Editing a nanobody against an Evansella PaaI family thioesterase

The target was a PaaI family thioesterase from Evansella: MNQTFKANELVTVVTENRKPPNCDITLNIQPVKAENGIAEAVWQVDEKFINGVGVAMGGYVASAADITMAYAVSSLLESSESFFSINLQTTFHKPVAVGEAVVEAKVEKKGRKVAYLIAEVKQNGKLAATVHSSVMIINNEE

The starting binder was a nanobody, numbered sequentially like the target: QVQLQESGGGLVQAGGSLRLSCAASGSITNIQTMGWYRQAPGKQREFVAISWFENLNYAGSVKGRFTISRDNAKNTVYLQMNSLEPEDTAVYYCNVFVLGNRYWGQGTQVTVSA

This is the structural model for those sequences.
């Protein structure tokens, strides 16, 4: 059964051991921390994510960050708030290989209508990618 | 306050099989993820297999030879290791996530002789 979350309840995947959205499961991206505008996920990079030149496809790297950033912003949302991505911009520093990678995301700044998110994808202690995103905050009571 | 008890390691000839077990106890309400990692001498700890809801994921080097399974009633994860190779020699660590915290077992030695 696929679960749908209110935006502020996504953190309950971590805090209450709830089944995550299907995209997390499909992409092997496991959230392990989500509080105070900070999230961490473990990404098990499988052979299925590897592109034709032998490294993880950049879109999957960006998706790992995108998912993790959603948990970070969720931890700061009120129950009346939701969000939608405005952009997702990835800078690739090093290739990501098969194996475990760690994704760290934080809300850099949250305003009333827009929040800035950053994430870092690391593997074997090395920074592989930096990701930036702006999201629109929607408040149902305004 | 999660305790993990691994068992089932040992010495085996190449081509043989072993079954590892790891039982979790303590503050273990709703274990989300259970899995296995390994560390050979002089190498970094590496992922072997993970059971995460409906997903069973394996490192490429063990696909088709190793099978992870769980008994949620016993909070126990198993790793059936078939067609063992000398390269599988390592300390195998149980790993679980409970309420956002990662816990490790003490490890069990697996040695595969030529």
């Amino acid at each position: 059964m696929n679960q749908t979350f209110k935006a502020n309840e996504l953190v309950t995947v971590v805090t209450e051991n709830r089944k995550p959205p299907n995209c997390d499961i499909t992409l092997n991206i496991q959230p392990v921390k989500a509080e105070n505008g900070i999230a961490e996920a473990v990404w098990q990079v499988d052979e299925k994510f590897i592109n034709g030149v032998g490294v993880a496809m950049g879109g999957y790297v960006a998706s790992a960050a995108d998912i993790t950033m959603a948990y970070a912003v969720s931890s700061l949302l009120e129950s009346s708030e939701s969000f939608f991505s405005i952009n997702l911009q990835t800078t690739f520093h090093k290739p990501v290989a098969v194996g475990e990678a760690v994704v760290e995301a934080k809300v850099e700044k949250k305003g009333r209508k827009v929040a800035y998110l950053i994430a870092e994808v690391k593997q074997n202690g090395k920074l592989a990618a930096t990701v930036h995103s702006s999201v629109m905050i929607i408040n149902n009571e305004e | 306050q999660v305790q993990l008890q691994e068992s089932g390691g040992g010495l085996v000839q190449a081509g043989g099989s072993l079954r590892l077990s790891c039982a979790a106890s303590g503050s273990i309400t709703n274990i989300q993820t259970m899995g296995w990692y390994r560390q050979a001498p002089g190498k970094q700890r590496e992922f072997v297999a993970i059971s995460w809801f409906e997903n069973l994921n394996y490192a490429g080097s063990v696909k088709g030879r190793f099978t992870i399974s769980r008994d949620n009633a016993k909070n126990t994860v198993y790793l059936q290791m078939n067609s063992l190779e000398p390269e599988d020699t390592a300390v195998y660590y149980c790993n679980v996530f409970v309420l956002g915290n990662r816990y490790w077992g003490q490890g069990t030695q697996v040695t595969v002789s030529a």

All structures and effects on binding described here were computed, not measured.

The first variant made the binder edits N30->F in CDR1 and L99->N in CDR3. N30 had rested against target N17, while L99 had grazed target V14 and T15. With these edits the modelled complex appeared more stable, and the variant became the working design. F30 spread across target T15, E16 and N17, whereas N99 held no lasting contact. The ring's broader coverage of this helix end probably helped, although neither edit was tested alone here.

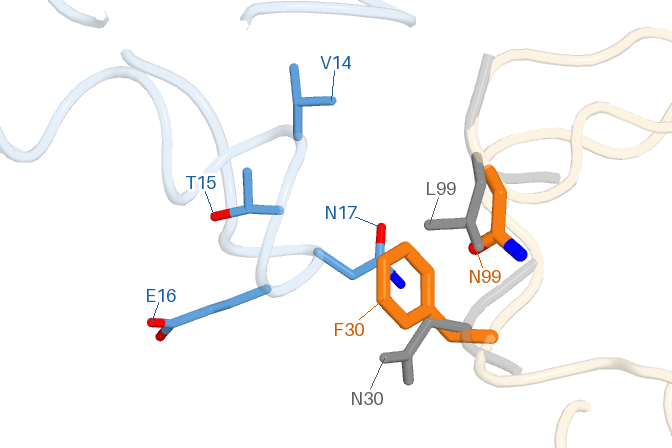
N30->F and L99->N near target V14 to N17, with the old binder laid onto the new pose, old side chains gray, new ones orange and target residues blue. These views use one predicted model apiece and draw its polar contacts as dashes; the text follows the consensus of the predictions, so the two can differ.

Next came F30->Q and, in CDR3, F97->M, replacing the ring on target T15 to N17 and the ring on target V32 and V42. Predicted affinity fell sharply, and the binder could not be placed reliably. Flexible side chains may have been poor substitutes for flat aromatic surfaces at either site.

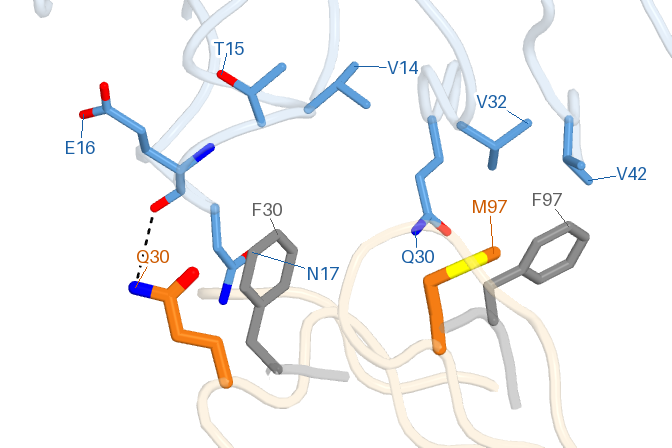
F30->Q and F97->M with target V14 to N17, Q30, V32 and V42.

Another variant combined Q32->F, E54->D and G100->R, one in each CDR. Q32 had hydrogen bonded to the backbone of target V32, E54 had formed a salt bridge with target K19, and G100 had brushed target V32 and K33. Expected affinity sank far below that of the working design. No dependable pose emerged, so the cause was uncertain, but phenylalanine cannot make glutamine's side-chain hydrogen bond, and arginine needs much more room than glycine.

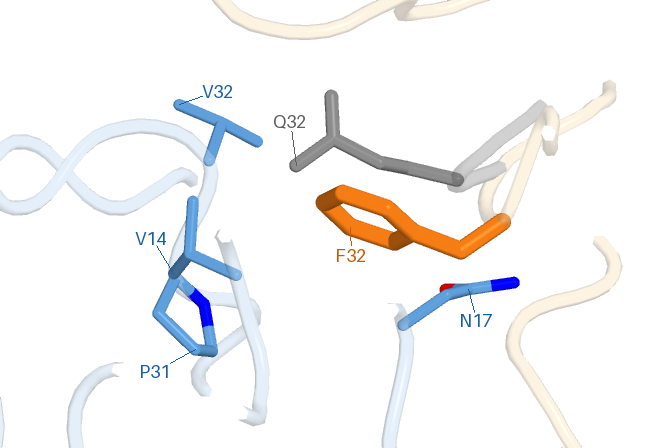
Q32->F laid onto the earlier design's pose, with target V14, N17, P31 and V32.

F97->S changed only the ring lying on target V32 and V42. The edit severely compromised predicted affinity and left the binding geometry unresolved. These strand valines offer a hydrophobic patch, which a small polar serine probably could not cover.

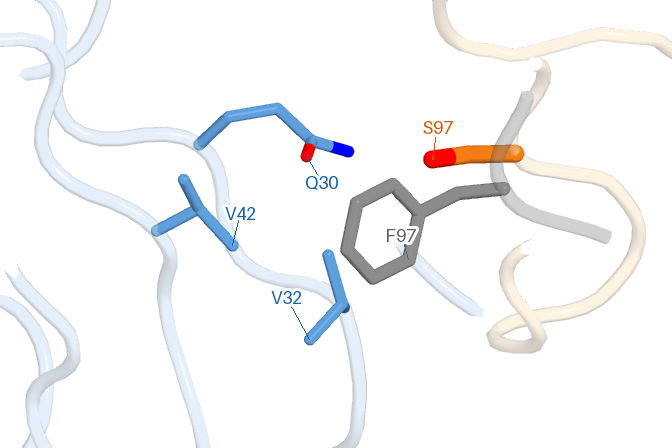
F97->S beside target Q30, V32 and V42.

W52->F and N55->D both lay in CDR2. W52 had touched target P20, D24 and I29 to P31, while N55 had hydrogen bonded to target N28 and the I25 backbone. Against the working design, computed affinity was far lower, with no trustworthy pose. The smaller ring may have fitted poorly, or aspartate may have removed a hydrogen bond donor while bringing negative charge near target D24.

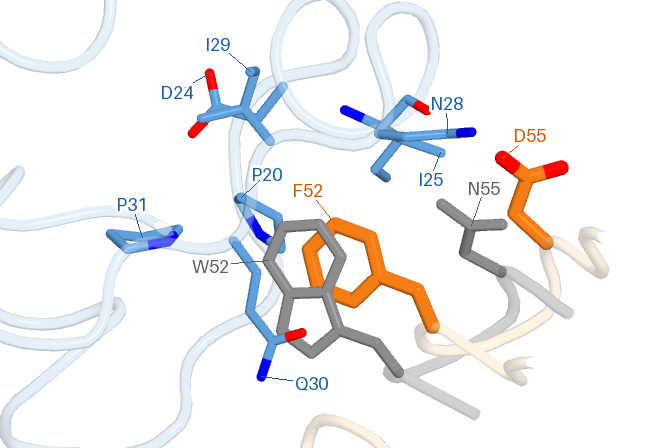
W52->F and N55->D with target P20, D24, I25 and N28 to P31.

T33->V, F53->L and F97->L followed. T33 had skimmed target Q30, F53 had lain along the target loop from N17 to P20, and F97 had covered target V32 and V42. The modelled complex appeared much less stable and had no clear arrangement. All the replacements were hydrophobic, suggesting that greasiness alone was not enough at one or more of these positions.

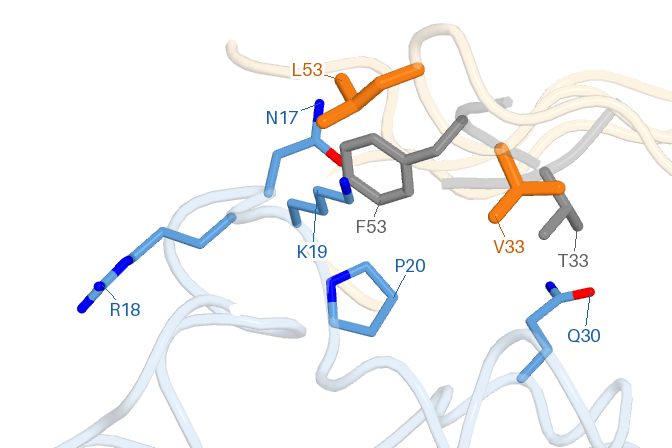
F53->L and T33->V with target N17 to P20 and Q30.

F30->S and Q32->N shortened the CDR1 side chains that met target T15 to N17 and the target V32 backbone. Predicted affinity went down. Both new residues hydrogen bonded to target N17, but binder F53 lost that residue, and binder F97 traded target V42 for Q30. The new polar contacts apparently did not repay the lost packing and backbone bond.

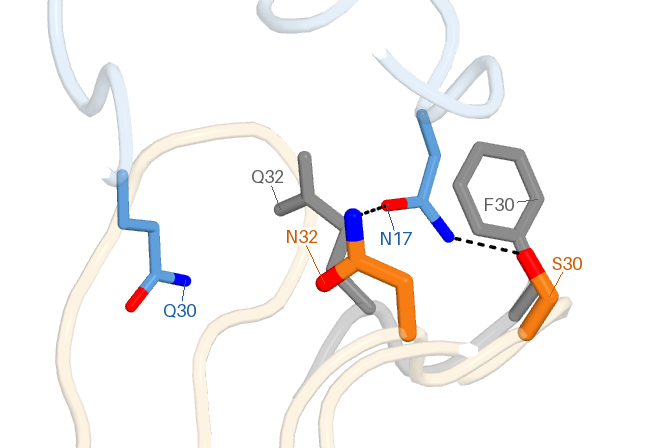
Q32->N and F30->S with target N17 and Q30, the old binder laid onto the new pose.

The next variant joined F30->S and Q32->N with W52->F, also altering the residue that spanned target P20, D24 and I29 to P31. Its expected affinity dropped below the working design's. S30 and N32 again bonded to target N17, while F52 settled on target I25 and N28 to Q30, and binder F53 left target N17 and R18. A pose survived, so phenylalanine at position 52 did not always prevent docking.

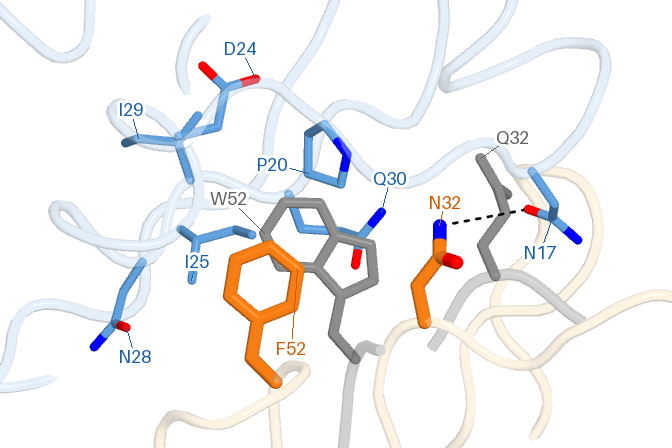
W52->F and Q32->N with target N17, P20, D24, I25 and N28 to Q30.

Q32->K replaced only the glutamine bonded to the target V32 backbone. The edit reduced predicted affinity. Lysine reached the backbones of target V13 and P31 and leaned on N17, but binder F30 came away from target T15 and E16. The new hydrogen bonds may have come at the cost of the neighbouring ring's fit.

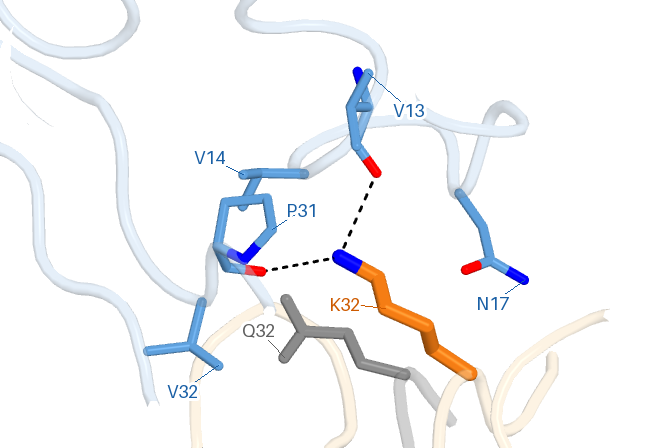
Q32->K among target V13, V14, N17, P31 and V32.

I50->K, F97->D and G100->S came together. I50, in CDR2, had sat against target Q44, F97 against target V32 and V42, and G100 loosely by target V32 and K33. Computed affinity was lower than the working design's. K50 hydrogen bonded to target Q30, D97 and S100 made only glancing contacts, and binder Y37 lost its bond to target Q44. Losing the ring over the valines probably hurt, though the contacts did not explain why the penalty was milder than for F97->S.

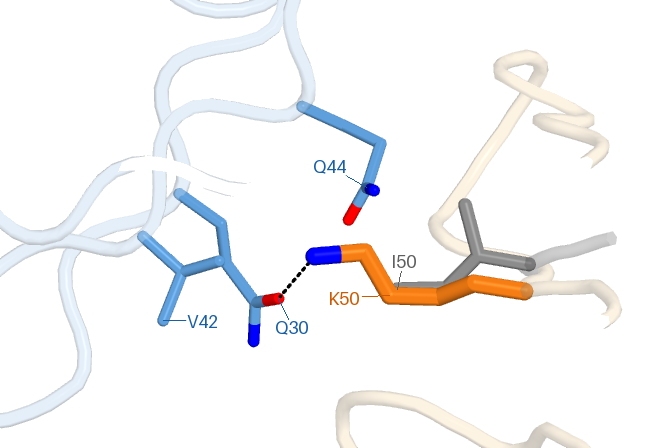
I50->K with target Q30, V42 and Q44.

W52->Q put an amide in place of the large ring touching target P20, D24 and I29 to P31. Carrying it, the modelled complex appeared more stable, and this became the working design. Q52 lay against target Q30 and hydrogen bonded to the target P31 backbone. Binder Q32 gained a bond to the target V14 backbone and binder I50 reached target Q30, although bonds from binder Y37 and N55 to target Q44 and N28 lapsed. A slimmer side chain able to pair with the strand's backbone probably suited this spot better than aromatic bulk.

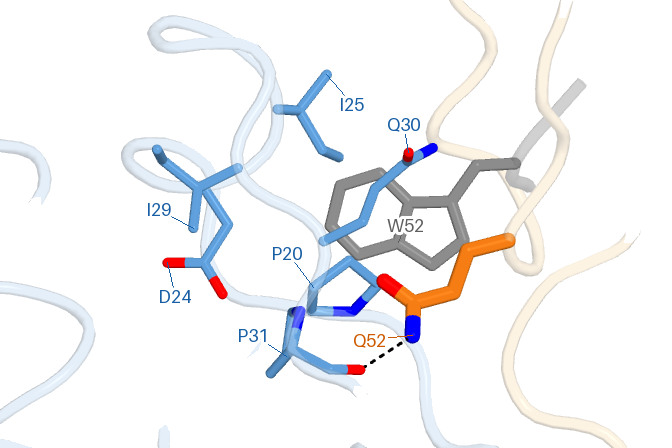
W52->Q with target P20, D24, I25 and I29 to P31.

S51->R, N55->S and F97->H were tried on that background. S51 had been marginally in contact with target Q30, N55 had engaged target I25, I29 and Q30, and F97 still covered target V32 and V42. Predicted affinity dropped steeply, and no credible placement was found. Histidine's more polar ring may have suited the valines poorly, but the CDR2 edits could also have been responsible.

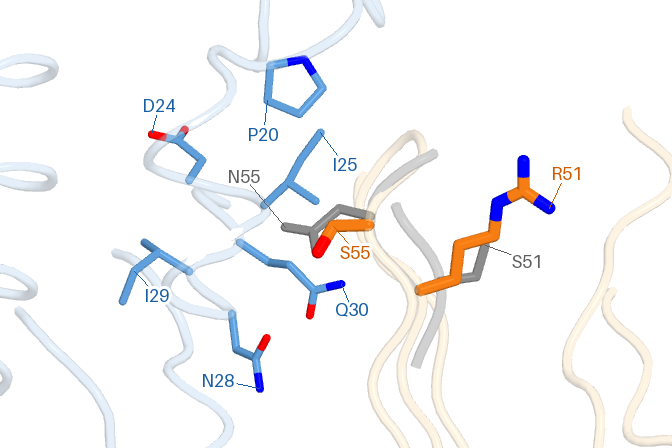
N55->S and S51->R laid onto the earlier design's pose, with target P20, D24, I25 and N28 to Q30.

Q32->N, F53->G and E54->T came next. Q32 had touched target V14 and V32, F53 had rested on target K19 and P20, and E54 had paired with the charge of target K19. Expected affinity rose above the working design's, and all three edits were carried forward. N32 kept the bond to the target V14 backbone and added a backbone hydrogen bond with target N17. G53 and T54 hardly met the target, and binder N55 moved from target I25, I29 and Q30 onto P20. Trimming CDR2 may have let CDR1 seat better, even without the salt bridge. No single edit could take the credit, and Q32->N had also appeared in poorer variants.

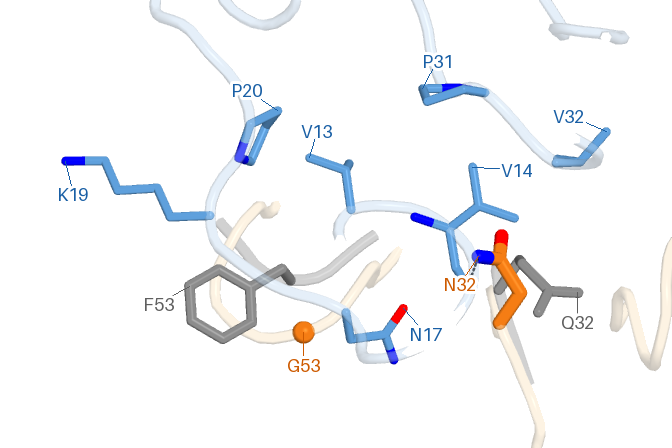
Q32->N and F53->G with target V13, V14, N17, K19, P20, P31 and V32.

N99->L restored the starting residue at a position with no persistent target contact. The edit left predicted affinity about the same, and the working design kept N99. Leucine found no steady partner either, suggesting that the first variant's gain had come mainly from F30.

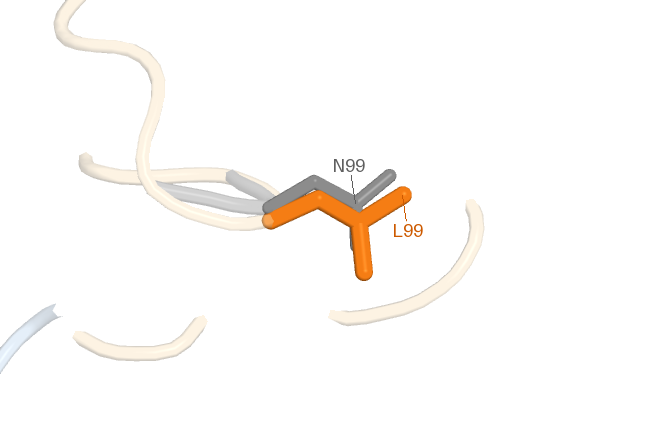
N99->L, with no target residue near enough to be drawn.

I50->R, Q52->L and N57->G all altered CDR2. I50 and Q52 had pressed against target Q30, Q52 had also bonded to the target P31 backbone, and N57 had brushed target N28, Q30 and Q44. Computed affinity was far lower than the working design's, and the pose was indeterminate. Leucine cannot make a side-chain hydrogen bond, which may have mattered, as might arginine's bulk or glycine's flexibility.

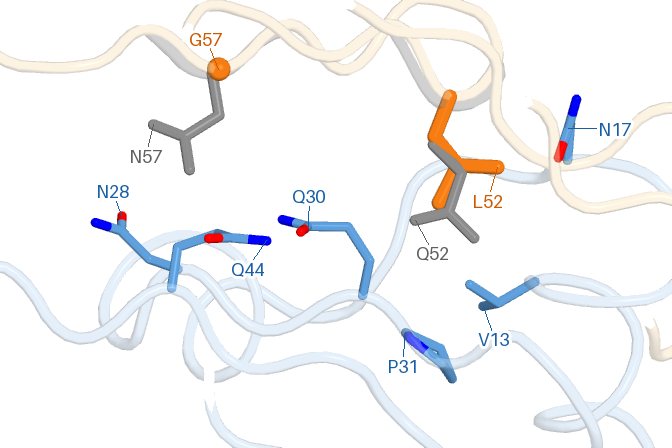
Q52->L and N57->G laid onto the earlier design's pose, with target V13, N17, N28, Q30, P31 and Q44.

F30->S and G53->F removed the ring on target T15 to N17 and restored one where glycine had just reached target N17. The modelled complex appeared much less stable. S30 only skimmed its patch. F53 lay on target R18 to P20, but binder N55 lost target P20, and binder N32 exchanged its bonds to target V14 and N17 for one to the V13 backbone. The regained loop packing apparently could not offset the disturbance to CDR1.

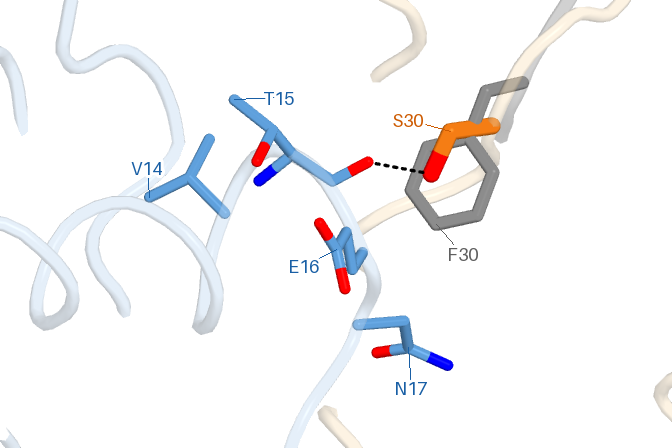
F30->S beside target V14 to N17.

I50->G and G53->W changed the isoleucine on target Q30 and the glycine near target N17. Predicted affinity went down a long way. G50 had no stable contact, and W53 leaned on target K19. Binder N32 lost its bond to target N17, Q52 its bond to target P31, and N55 its contact with target P20. A gap at position 50, bulk at position 53, or both may have unseated the binder.

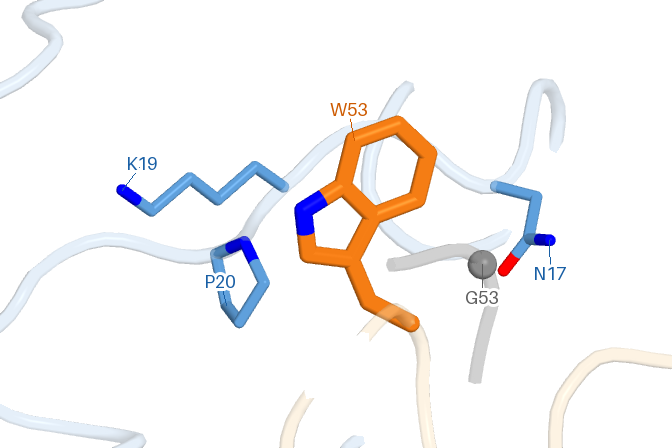
G53->W with target N17, K19 and P20.

N57->R and F97->V replaced a residue lightly touching target N28, Q30 and Q44 and the ring over target V32 and V42. Expected affinity sank far below the working design's, with no reliable pose to inspect. Valine may have been too short to cover the patch, although the arginine's effect could not be separated.

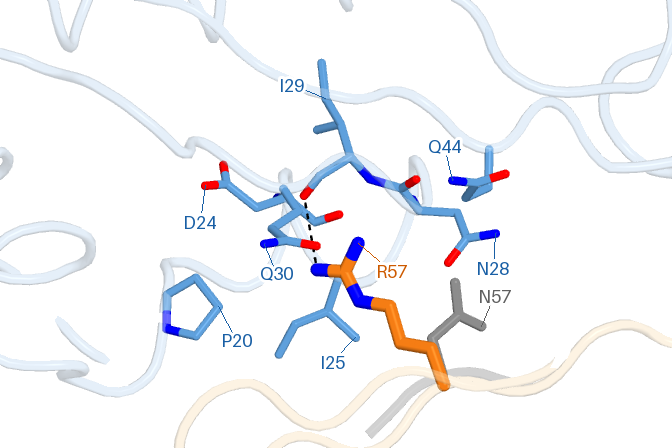
N57->R with target P20, D24, I25, N28 to Q30 and Q44.

The best design overall carried N30->F, Q32->N, W52->Q, F53->G, E54->T and L99->N. It was predicted to bind far better than the starting nanobody, with moderate confidence in the modelled interface.

Its sequence was: QVQLQESGGGLVQAGGSLRLSCAASGSITFINTMGWYRQAPGKQREFVAISQGTNLNYAGSVKGRFTISRDNAKNTVYLQMNSLEPEDTAVYYCNVFVNGNRYWGQGTQVTVSA

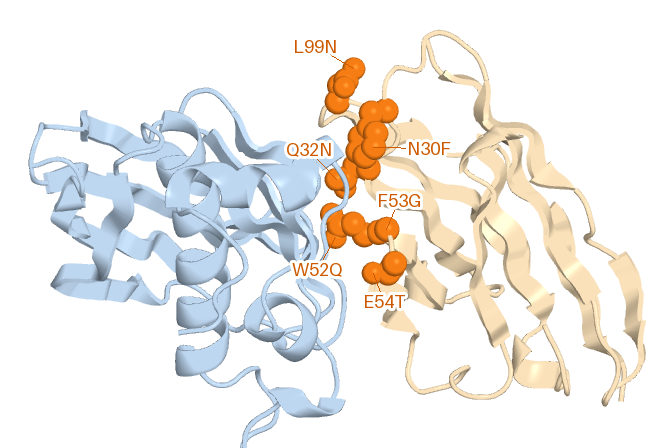
The whole final complex, with the target pale blue, the binder pale orange and side chains that differ from the start as orange spheres.

Taken together, the predictions favored phenylalanine at two binder positions: F97 over target V32 and V42, and F30 across target T15 to N17. Every variant that removed either ring fared worse, although only F97->S isolated such a loss. They also favored neutral amides that could bond to the target's backbone, with Q52 reaching P31 and N32 reaching V14, while the backbone of binder I31 and N32 engaged target N17. Binder I50 on target Q30 and N55 on target P20 added packing. Binder Y37 hydrogen bonded to target Q44 and E100, F47 rested on target Q44, and R102 formed a salt bridge with target E100, but these positions were never edited, so their preferences remained untested.

The predictions argued against small, polar or aliphatic replacements for F97, small or polar ones for F30, and lysine at position 32. Once CDR2 had been trimmed to G53 and T54, variants that returned a large ring to position 53 did badly, though always alongside another edit. Position 99 accepted either leucine or asparagine. On the whole, the predictions favored keeping the aromatic anchors and backbone hydrogen bonds seated over adding contacts that displaced them.